Interviewer: The target is a DUF1507 family protein from Bacillaceae, with the sequence MEEANVGIKARALNLLRNEANKIEYLLIVQKEKMEVPTRPMYEEILNTHIFGLSKTIDFVIRLKLVSESEGKEILLELERKLYKHINVS

The starting nanobody, numbered sequentially along its chain, is QVQLVESGGGLVQAGGSLRLSCAASGRTLNINFMGWFRQAQGKEREFVATIRLFFSRRYYTNSVKGRFTISRDDATNTVYLQMNSLKPEDTAIYYCAASEFPSTSQARRPDVYNYWGQGTQVTVSS

This is the structural model for those sequences.
């Protein structure tokens, strides 16, 4: 059914955005707990989580549930959000 | 898979400049690092420069710091190496490389790079 395909795509996008939100939340929590600026350490932790998200997005694209541009947009949006938190502090 | 195409090599006099380009195509979503390695005649391939695409962090081997600048154009999936104040010892085949590995501490090692270009010759005459 066409309706089921639209629902699956919307669910996949929501799940991917939830994963991106978790990564943003991890940065926020880490910043609140740390007194010393540890930007290289933050970036190493974030790099690992972003790598996992990019692999999940690639898998979903290969299943043809989202487009390559939609997947790239999720990562770009996350990068912009993370920069806001790093540059503000 | 990822295809990497280098351009911009050539012959130049010492003190001159060249700009290398590396265009990436294909499934580039998982690429964390793009960079340059070089191999002089009879020597092992050595690290020159790399850029971590997330946050655009740039890393250089010591012998090129202040002379070479790596940069990228995210819109075209292209990475550049601006080479200034070239010396005869910079003569080598320059390879573009891309890595899916997330670790910055490993990013200078050629064995963590998954994809390689065909290379472009840079020759610096005295």
């Amino acid at each position: 059914m066409e309706e089921a395909n639209v629902g699956i795509k919307a669910r996949a996008l929501n799940l991917l955005r939830n994963e991106a939100n978790k990564i943003e939340y991890l940065l926020i929590v880490q910043k609140e707990k740390m007194e010393v600026p540890t930007r290289p350490m933050y970036e190493e932790i974030l790099n690992t989580h972003i790598f996992g998200l990019s692999k999940t997005i690639d898998f979903v694209i290969r299943l043809k549930l989202v487009s390559e541009s939609e997947g790239k947009e999720i990562l770009l949006e996350l990068e912009r959000k993370l920069y806001k938190h790093i540059n503000v502090s | 898979q990822v295809q990497l195409v280098e351009s911009g090599g050539g012959l130049v006099q010492a003190g001159g400049s060249l700009r290398l380009s590396c265009a990436a195509s294909g499934r580039t979503l998982n690429i964390n690092f793009m960079g340059w390695f070089r191999q002089a005649q009879g020597k092992e391939r050595e690290f020159v420069a790399t850029i971590r695409l997330f946050f655009s962090r740039r890393y250089y081997t010591n012998s090129v710091k202040g002379r070479f600048t790596i940069s990228r154009d995210d819109a075209t999936n292209t990475v550049y190496l601006q080479m200034n104040s070239l010396k005869p010892e910079d003569t080598a085949i320059y390879y573009c490389a891309a890595s899916e590995f997330p670790s910055t501490s490993q990013a200078r090692r050629p064995d963590v790079y998954n994809y390689w270009g065909q290379g472009t010759q840079v020759t610096v005459s005295s």

How does it sit?

Designer: It lies across the target's helices. In CDR1, R27 forms a salt bridge with target D58, L29 rests against target I57 and L75, and N30 hydrogen-bonds to target S54. In CDR2, F54 and F55 cover a largely hydrophobic patch including target L46, I50 and L82, while R52 and R57 pair with target E43. CDR3's P102 meets target F51. All structures and outcomes here are computed, not measured.

Interviewer: What is the expected binding outcome of F54L?

Designer: Probably unchanged binding. The CDR2 phenylalanine touches target I50, E79 and L82; leucine keeps I50 and reaches L46 and N47 instead. One hydrophobic side chain seems able to replace another here. The parent sequence, our best design so far, keeps F54.

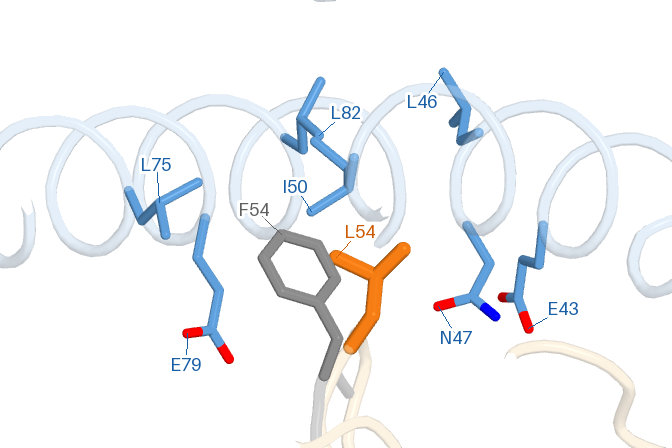
F54L near target L46, I50 and L82, with the old side chain gray, the new one orange and target residues blue. Throughout, dashed lines are the polar contacts of just the one model drawn; the discussion ignores those that don't recur across predictions.

Interviewer: Is R27Q/L29Q/F55I/P102S a neutral change for binding?

Designer: No, it's predicted to be detrimental, and the mutant has no reliable placement. It removes the charge that pairs with target D58, puts polar groups where the parent meets target I57, L75 and F51, and shrinks a CDR2 aromatic. Any of these could matter.

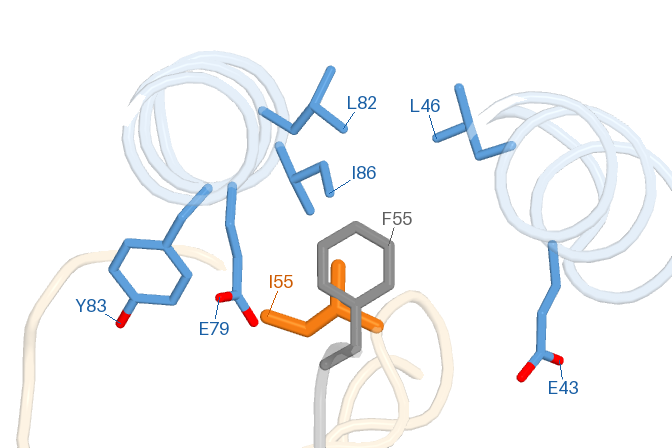
F55I with target L46, L82, Y83 and I86.

Interviewer: Weaker or stronger: the binder with R27L/L29F/N30F/P102L?

Designer: Weaker, by prediction, with an uncertain binding position. These hydrophobic swaps give up the side chains that bond to target D58 and S54, and may crowd CDR1 with two rings. Their effects can't be separated.

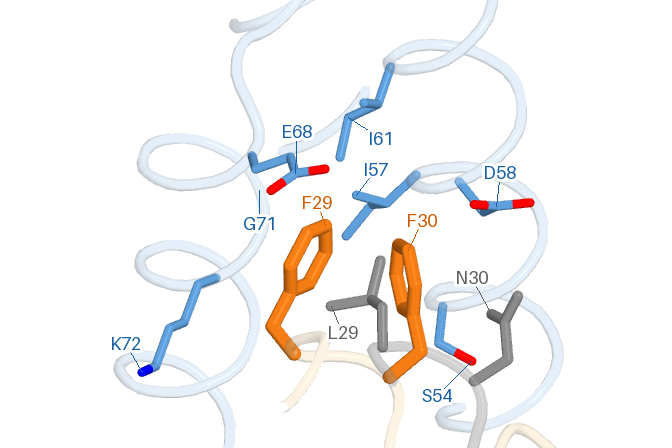
L29F and N30F near target S54, I57 and D58.

Interviewer: Categorise N30L: affinity-enhancing, affinity-reducing or affinity-neutral.

Designer: Affinity-enhancing in the model. Asparagine hydrogen-bonds to target S54 and touches K55; leucine nestles against both, plus D58. Charged side chains have nonpolar stems, and covering those may outweigh losing both that hydrogen bond and binder E100's salt bridge to target K55. N30L joins the parent sequence.

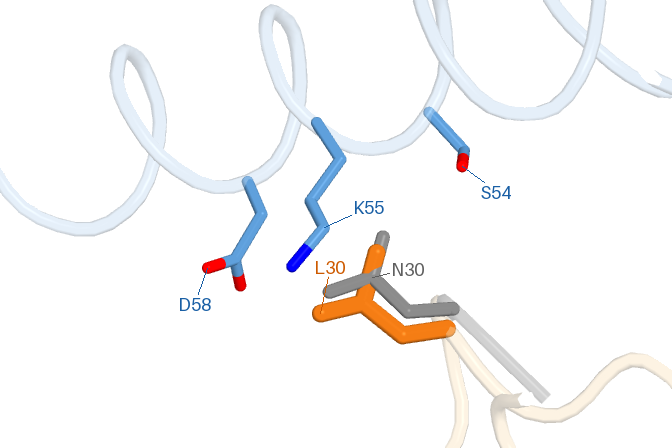
N30L with target S54, K55 and D58.

Interviewer: Does T28E/L29G/N32D/F55H favour or disfavour binding?

Designer: It's predicted to disfavour binding strongly, and no dependable complex emerges. Glycine removes the side chain lying against target I57 and L75, histidine makes a hydrophobic CDR2 contact more polar, and two acids arrive, one near target E68. All are possible causes.

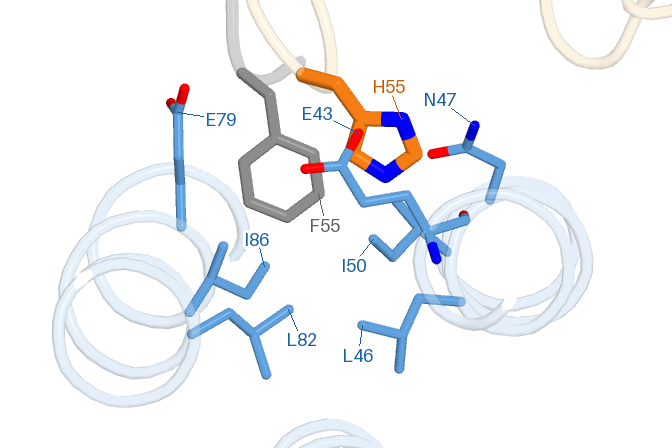
F55H laid onto the parent's pose, near target L46, L82 and I86.

Interviewer: What outcome do you expect from L30Y?

Designer: Probably much diminished binding. Leucine fits against target S54, K55 and D58, whereas the tyrosine mutant can't be placed with confidence. The ring may be too bulky for that stretch of helix.

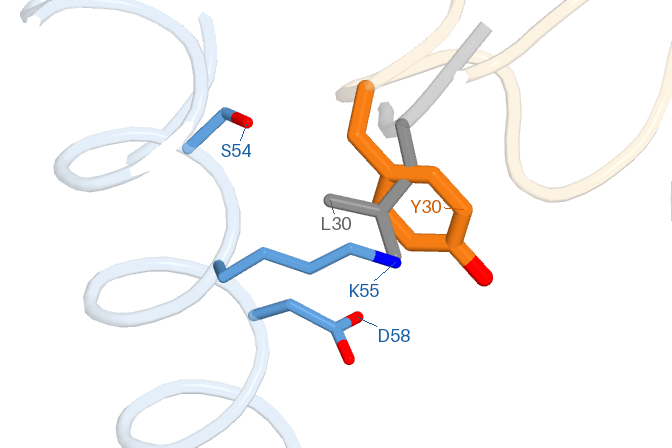
L30Y beside target S54, K55 and D58.

Interviewer: Would L30P/R52N/F54I/P110A be neutral?

Designer: No, the prediction is detrimental, with no trustworthy pose. Proline constrains CDR1, asparagine may fall short of arginine's hydrogen bond to target N47, and isoleucine reshapes the contact with target I50 and L82. Binder P110 has no stable contact to lose. No single swap can be blamed.

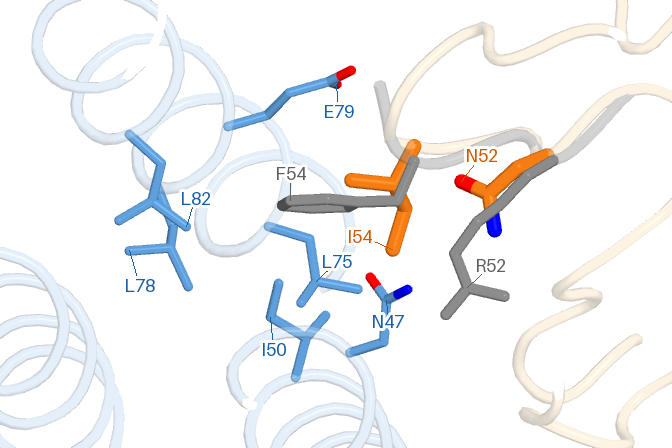
F54I and R52N laid onto the parent's pose, near target N47, I50 and L82.

Interviewer: Is the G26E/L29I/L30P/F54H mutant weaker or stronger?

Designer: Much weaker, as modelled, and its placement is unresolved. An acid near target E68, a proline in CDR1 and a polar ring by target I50 are all suspects. L29I is chemically mild, but can't be judged in this company.

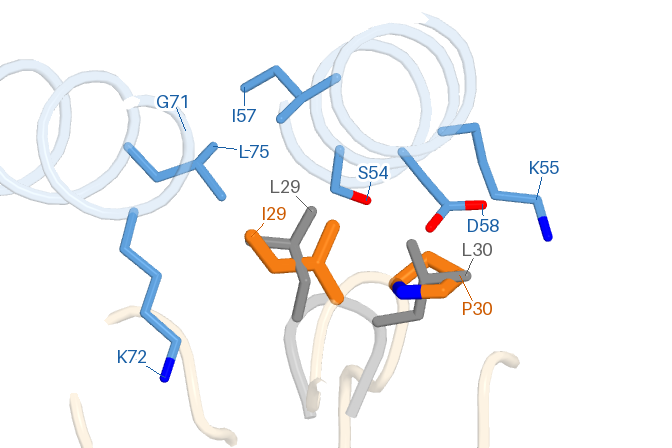
L29I and L30P near target K55, I57, D58 and L75.

Interviewer: How would you categorise L29I/N32Q/R57L/P102A?

Designer: As affinity-enhancing, by prediction. In CDR1, I29 keeps the leucine's contacts with target I57, D58 and K72 and adds I61, while T28 gains hydrogen bonds to target E68 and K72. Binder Q32 sits against target F51, which asparagine only grazed, and A102 retains its contact there. In CDR2, L57 trades arginine's salt bridge to target E43 for contact with L46, and removes a positive charge near target R39. The credit belongs to the set, and all four enter the parent sequence.

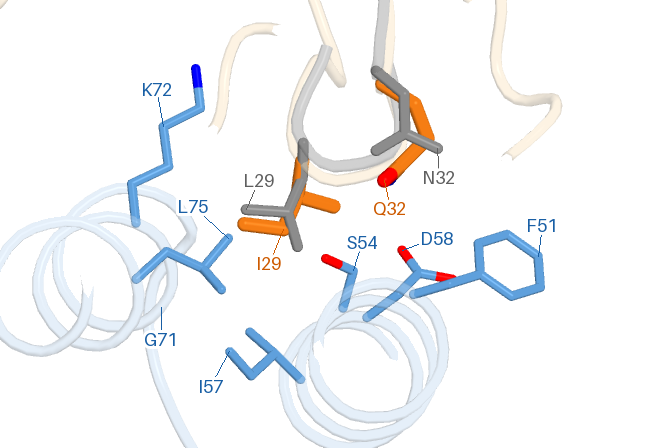
L29I and N32Q with target F51, I57, D58 and K72.

Interviewer: Comment on whether F55A favours or disfavours binding.

Designer: It favours binding in the prediction. Phenylalanine covers target L82, Y83 and I86; alanine gives those up, touches target L46 and keeps the backbone hydrogen bond to target E79. Meanwhile binder F54 moves from target I50 to K72, L75 and L76. Removing one ring apparently lets its neighbour settle better. F55A is carried forward.

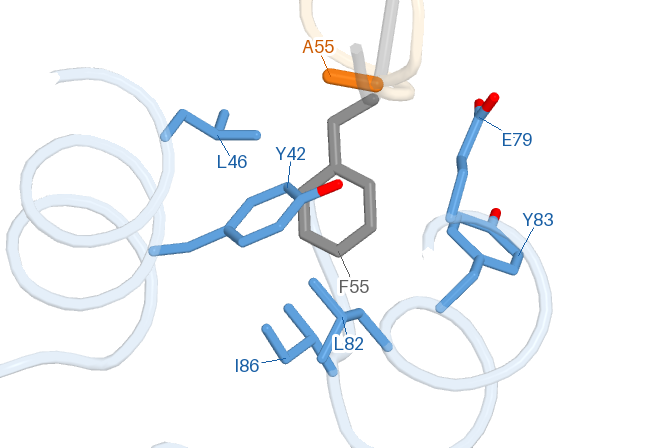
F55A with target L46, E79, L82 and Y83.

Interviewer: What is the expected outcome of L30P/F54I/A55L/R58T?

Designer: Probably far poorer binding. Binder P30 keeps only target D58 of leucine's partners, I54 leaves target K72, L75 and L76 for L46 and I50, and T28 loses its hydrogen bonds. Binder L55 reaches target L82 and Y83, and T58 makes a backbone bond to target R39, but these gains evidently don't compensate.

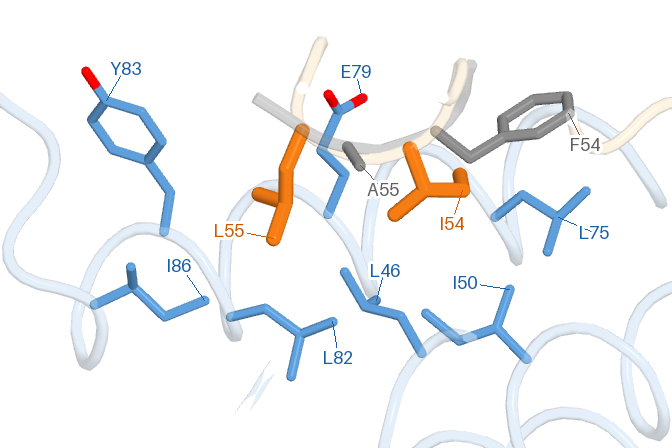
A55L and F54I near target L46, I50, L82 and Y83.

Interviewer: Is L57K neutral as far as binding goes?

Designer: No, it's computed to be detrimental. The parent's leucine lies against target Y42, E43 and L46. Lysine forms a salt bridge with E43, but loses that hydrophobic contact and brings positive charge near target R39. This suggests the site prefers a nonpolar side chain, so leucine stays.

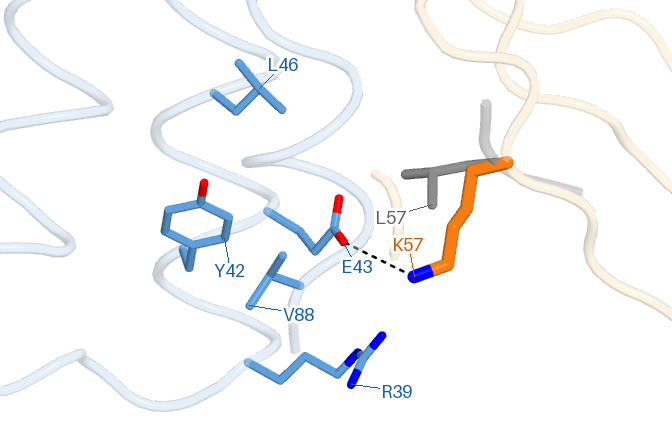
L57K with target R39, Y42, E43 and L46.

Interviewer: Weaker or stronger with R58T alone?

Designer: Predicted to be much weaker. This CDR2 arginine only brushes target R39, and threonine makes no lasting contact, so direct contacts explain little. Binder R52 loses its hold on target L46, hinting at an indirect effect on the loop. This swap might also account for much of the L30P/F54I/A55L/R58T result.

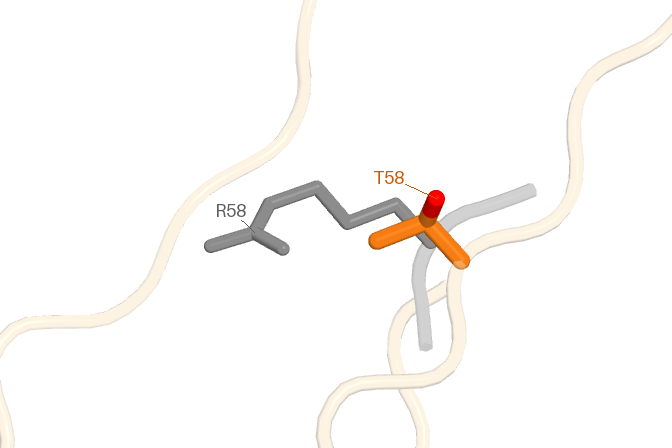
R58T, with no target residue close enough to be drawn.

Interviewer: Which category does Y59A fall into?

Designer: Strongly affinity-reducing, in the model. The CDR2 tyrosine hydrogen-bonds to target E43, which alanine can't do. Binder L57 also loses target Y42, and binder R52 loses target L46, so the ring may help support its neighbours.

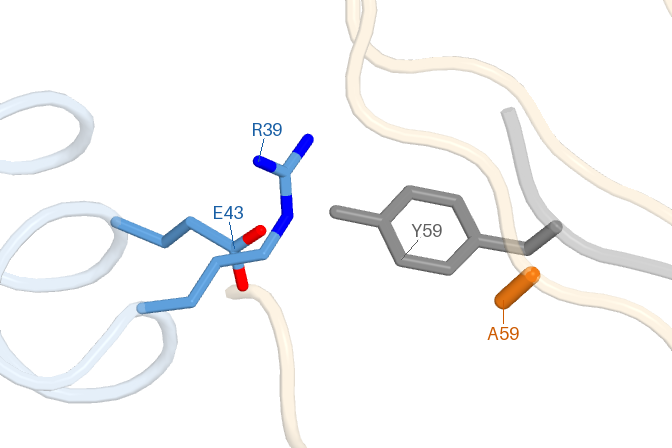
Y59A near target R39 and E43.

Interviewer: Does R27E/S56Y/E100V/A102I favour binding?

Designer: It's expected to disfavour it strongly. Binder E27 loses arginine's salt bridge to target D58, and Y56 merely skims target E79 and Y83, where serine hydrogen-bonds to E79. Binder V100, like the glutamate, hardly reaches target F51, while I102 keeps F51 and adds a backbone bond to target N47. The lost polar pairings are plausible causes, though neither is isolated.

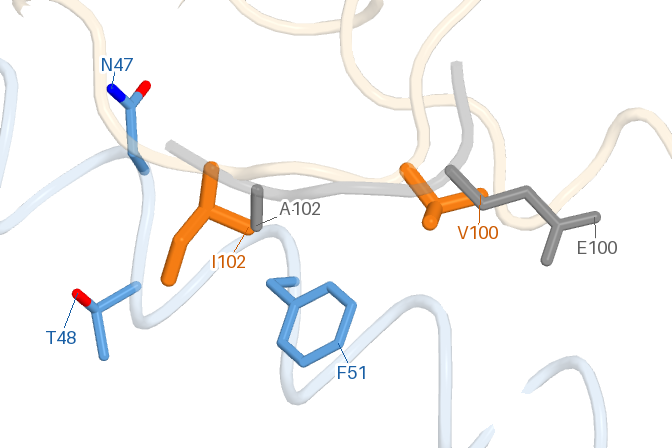
A102I and E100V near target N47, T48 and F51.

Interviewer: What outcome is expected for A102T?

Designer: Probably diminished binding. The CDR3 alanine fits against target N47 and F51. Threonine keeps F51 and gains a backbone hydrogen bond to N47, but binder R52 loses target L46 and binder F54 loses target K72. The branched side chain may nudge the interface out of place.

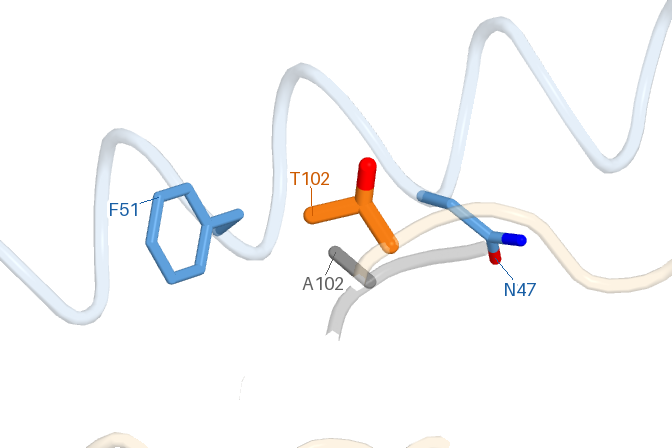
A102T with target N47 and F51.

Interviewer: Is R27Y/L57Y/Y59H/T104D a neutral change?

Designer: No, it's predicted to be very detrimental, and the nanobody shifts. Binder Y27 replaces the salt bridge to target D58 with a hydrogen bond, Y57 largely loses leucine's hydrophobic contacts, and H59 misses target E43. In CDR3, D104 drops threonine's bond to target N47 and puts negative charge near target E44. The blame could be shared.

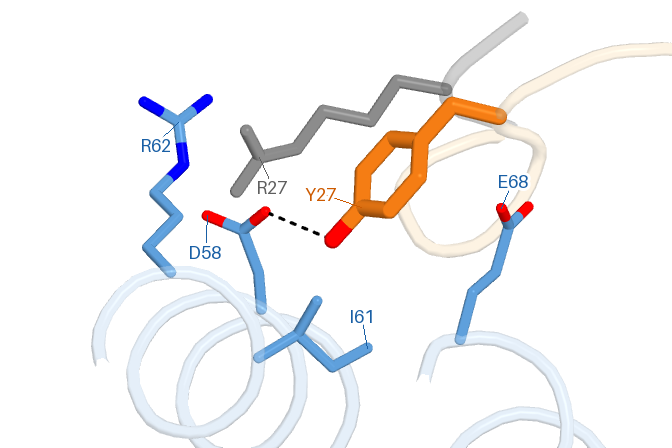
R27Y with target D58, I61, R62 and E68.

Interviewer: Does L30H make the binder weaker or stronger?

Designer: Much weaker, by prediction. Histidine hydrogen-bonds to target K55 and D58, but loses leucine's contact with target S54. Binder T28, R52 and F54 lose contacts too, suggesting that accommodating the ring disturbs both CDR1 and CDR2.

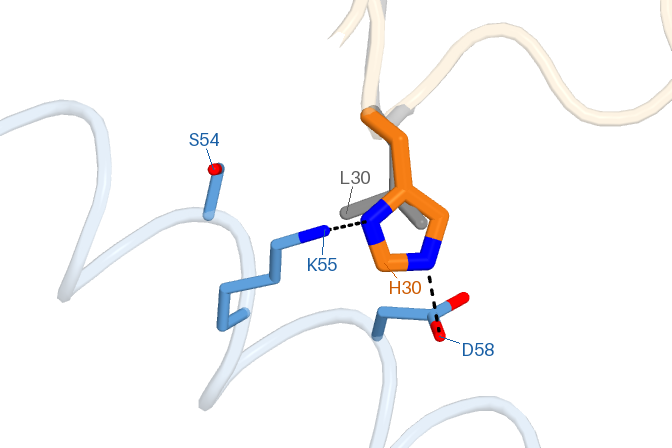
L30H with target S54, K55 and D58.

Interviewer: And how would you categorise L30F?

Designer: As strongly affinity-reducing in the model, with no credible pose to replace leucine's fit against target S54, K55 and D58. Phenylalanine is hydrophobic, yet fares poorly like tyrosine and histidine, which points to shape as the problem.

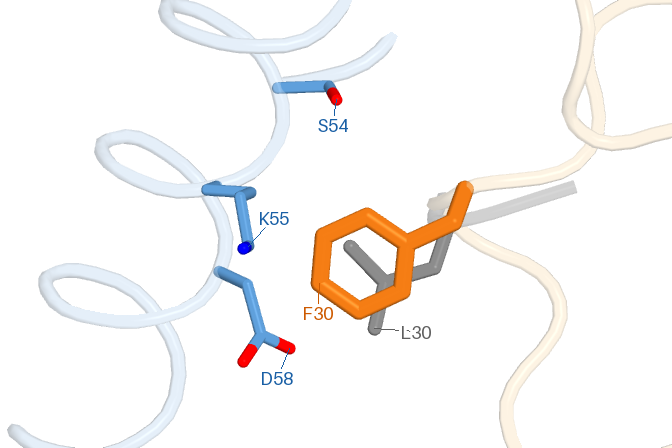
L30F beside target S54, K55 and D58.

Interviewer: Which design comes out best overall?

Designer: The one carrying L29I/N30L/N32Q/F55A/R57L/P102A: QVQLVESGGGLVQAGGSLRLSCAASGRTILIQFMGWFRQAQGKEREFVATIRLFASLRYYTNSVKGRFTISRDDATNTVYLQMNSLKPEDTAIYYCAASEFASTSQARRPDVYNYWGQGTQVTVSS

Its predicted binding is far better than the starting design's, though the modelled interface is only moderately certain.

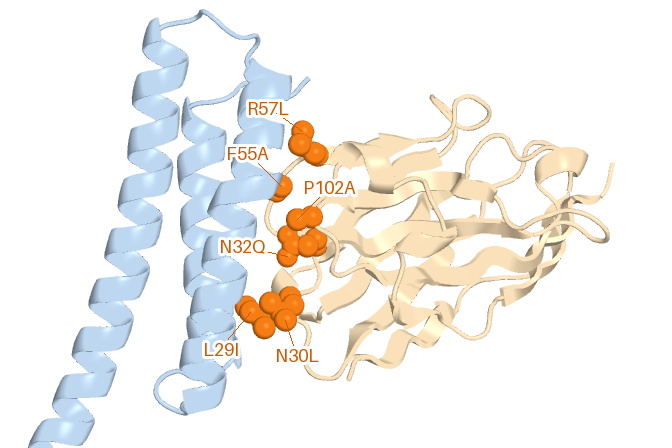
The whole final complex, with the target pale blue, the binder pale orange and side chains that differ from the start as orange spheres.

Interviewer: What does this target want from a binder?

Designer: The predictions favour modest nonpolar side chains supported by polar anchors. The clearest preferences, from single swaps, are leucine at binder 30 against target S54, K55 and D58, leucine at 57 against target Y42 and L46, alanine at 55 and 102, arginine at 58, and tyrosine at 59 for target E43.

With less direct evidence, they favour an aliphatic residue at binder 29 for target I57 and L75, a hydrophobe at 54 for target L75 and L76, and glutamine at 32 for target F51. The best model also uses binder R27 for target D58, T28 for target E68 and K72, R52 and T104 for target N47, and S56 and framework R72 for target E79.

They argue against rings at binder 30, positive charge at 57, threonine at 58 or 102, and stripping the ring from 59. On this surface, an added hydrogen bond or salt bridge is not expected to help if it costs a close fit.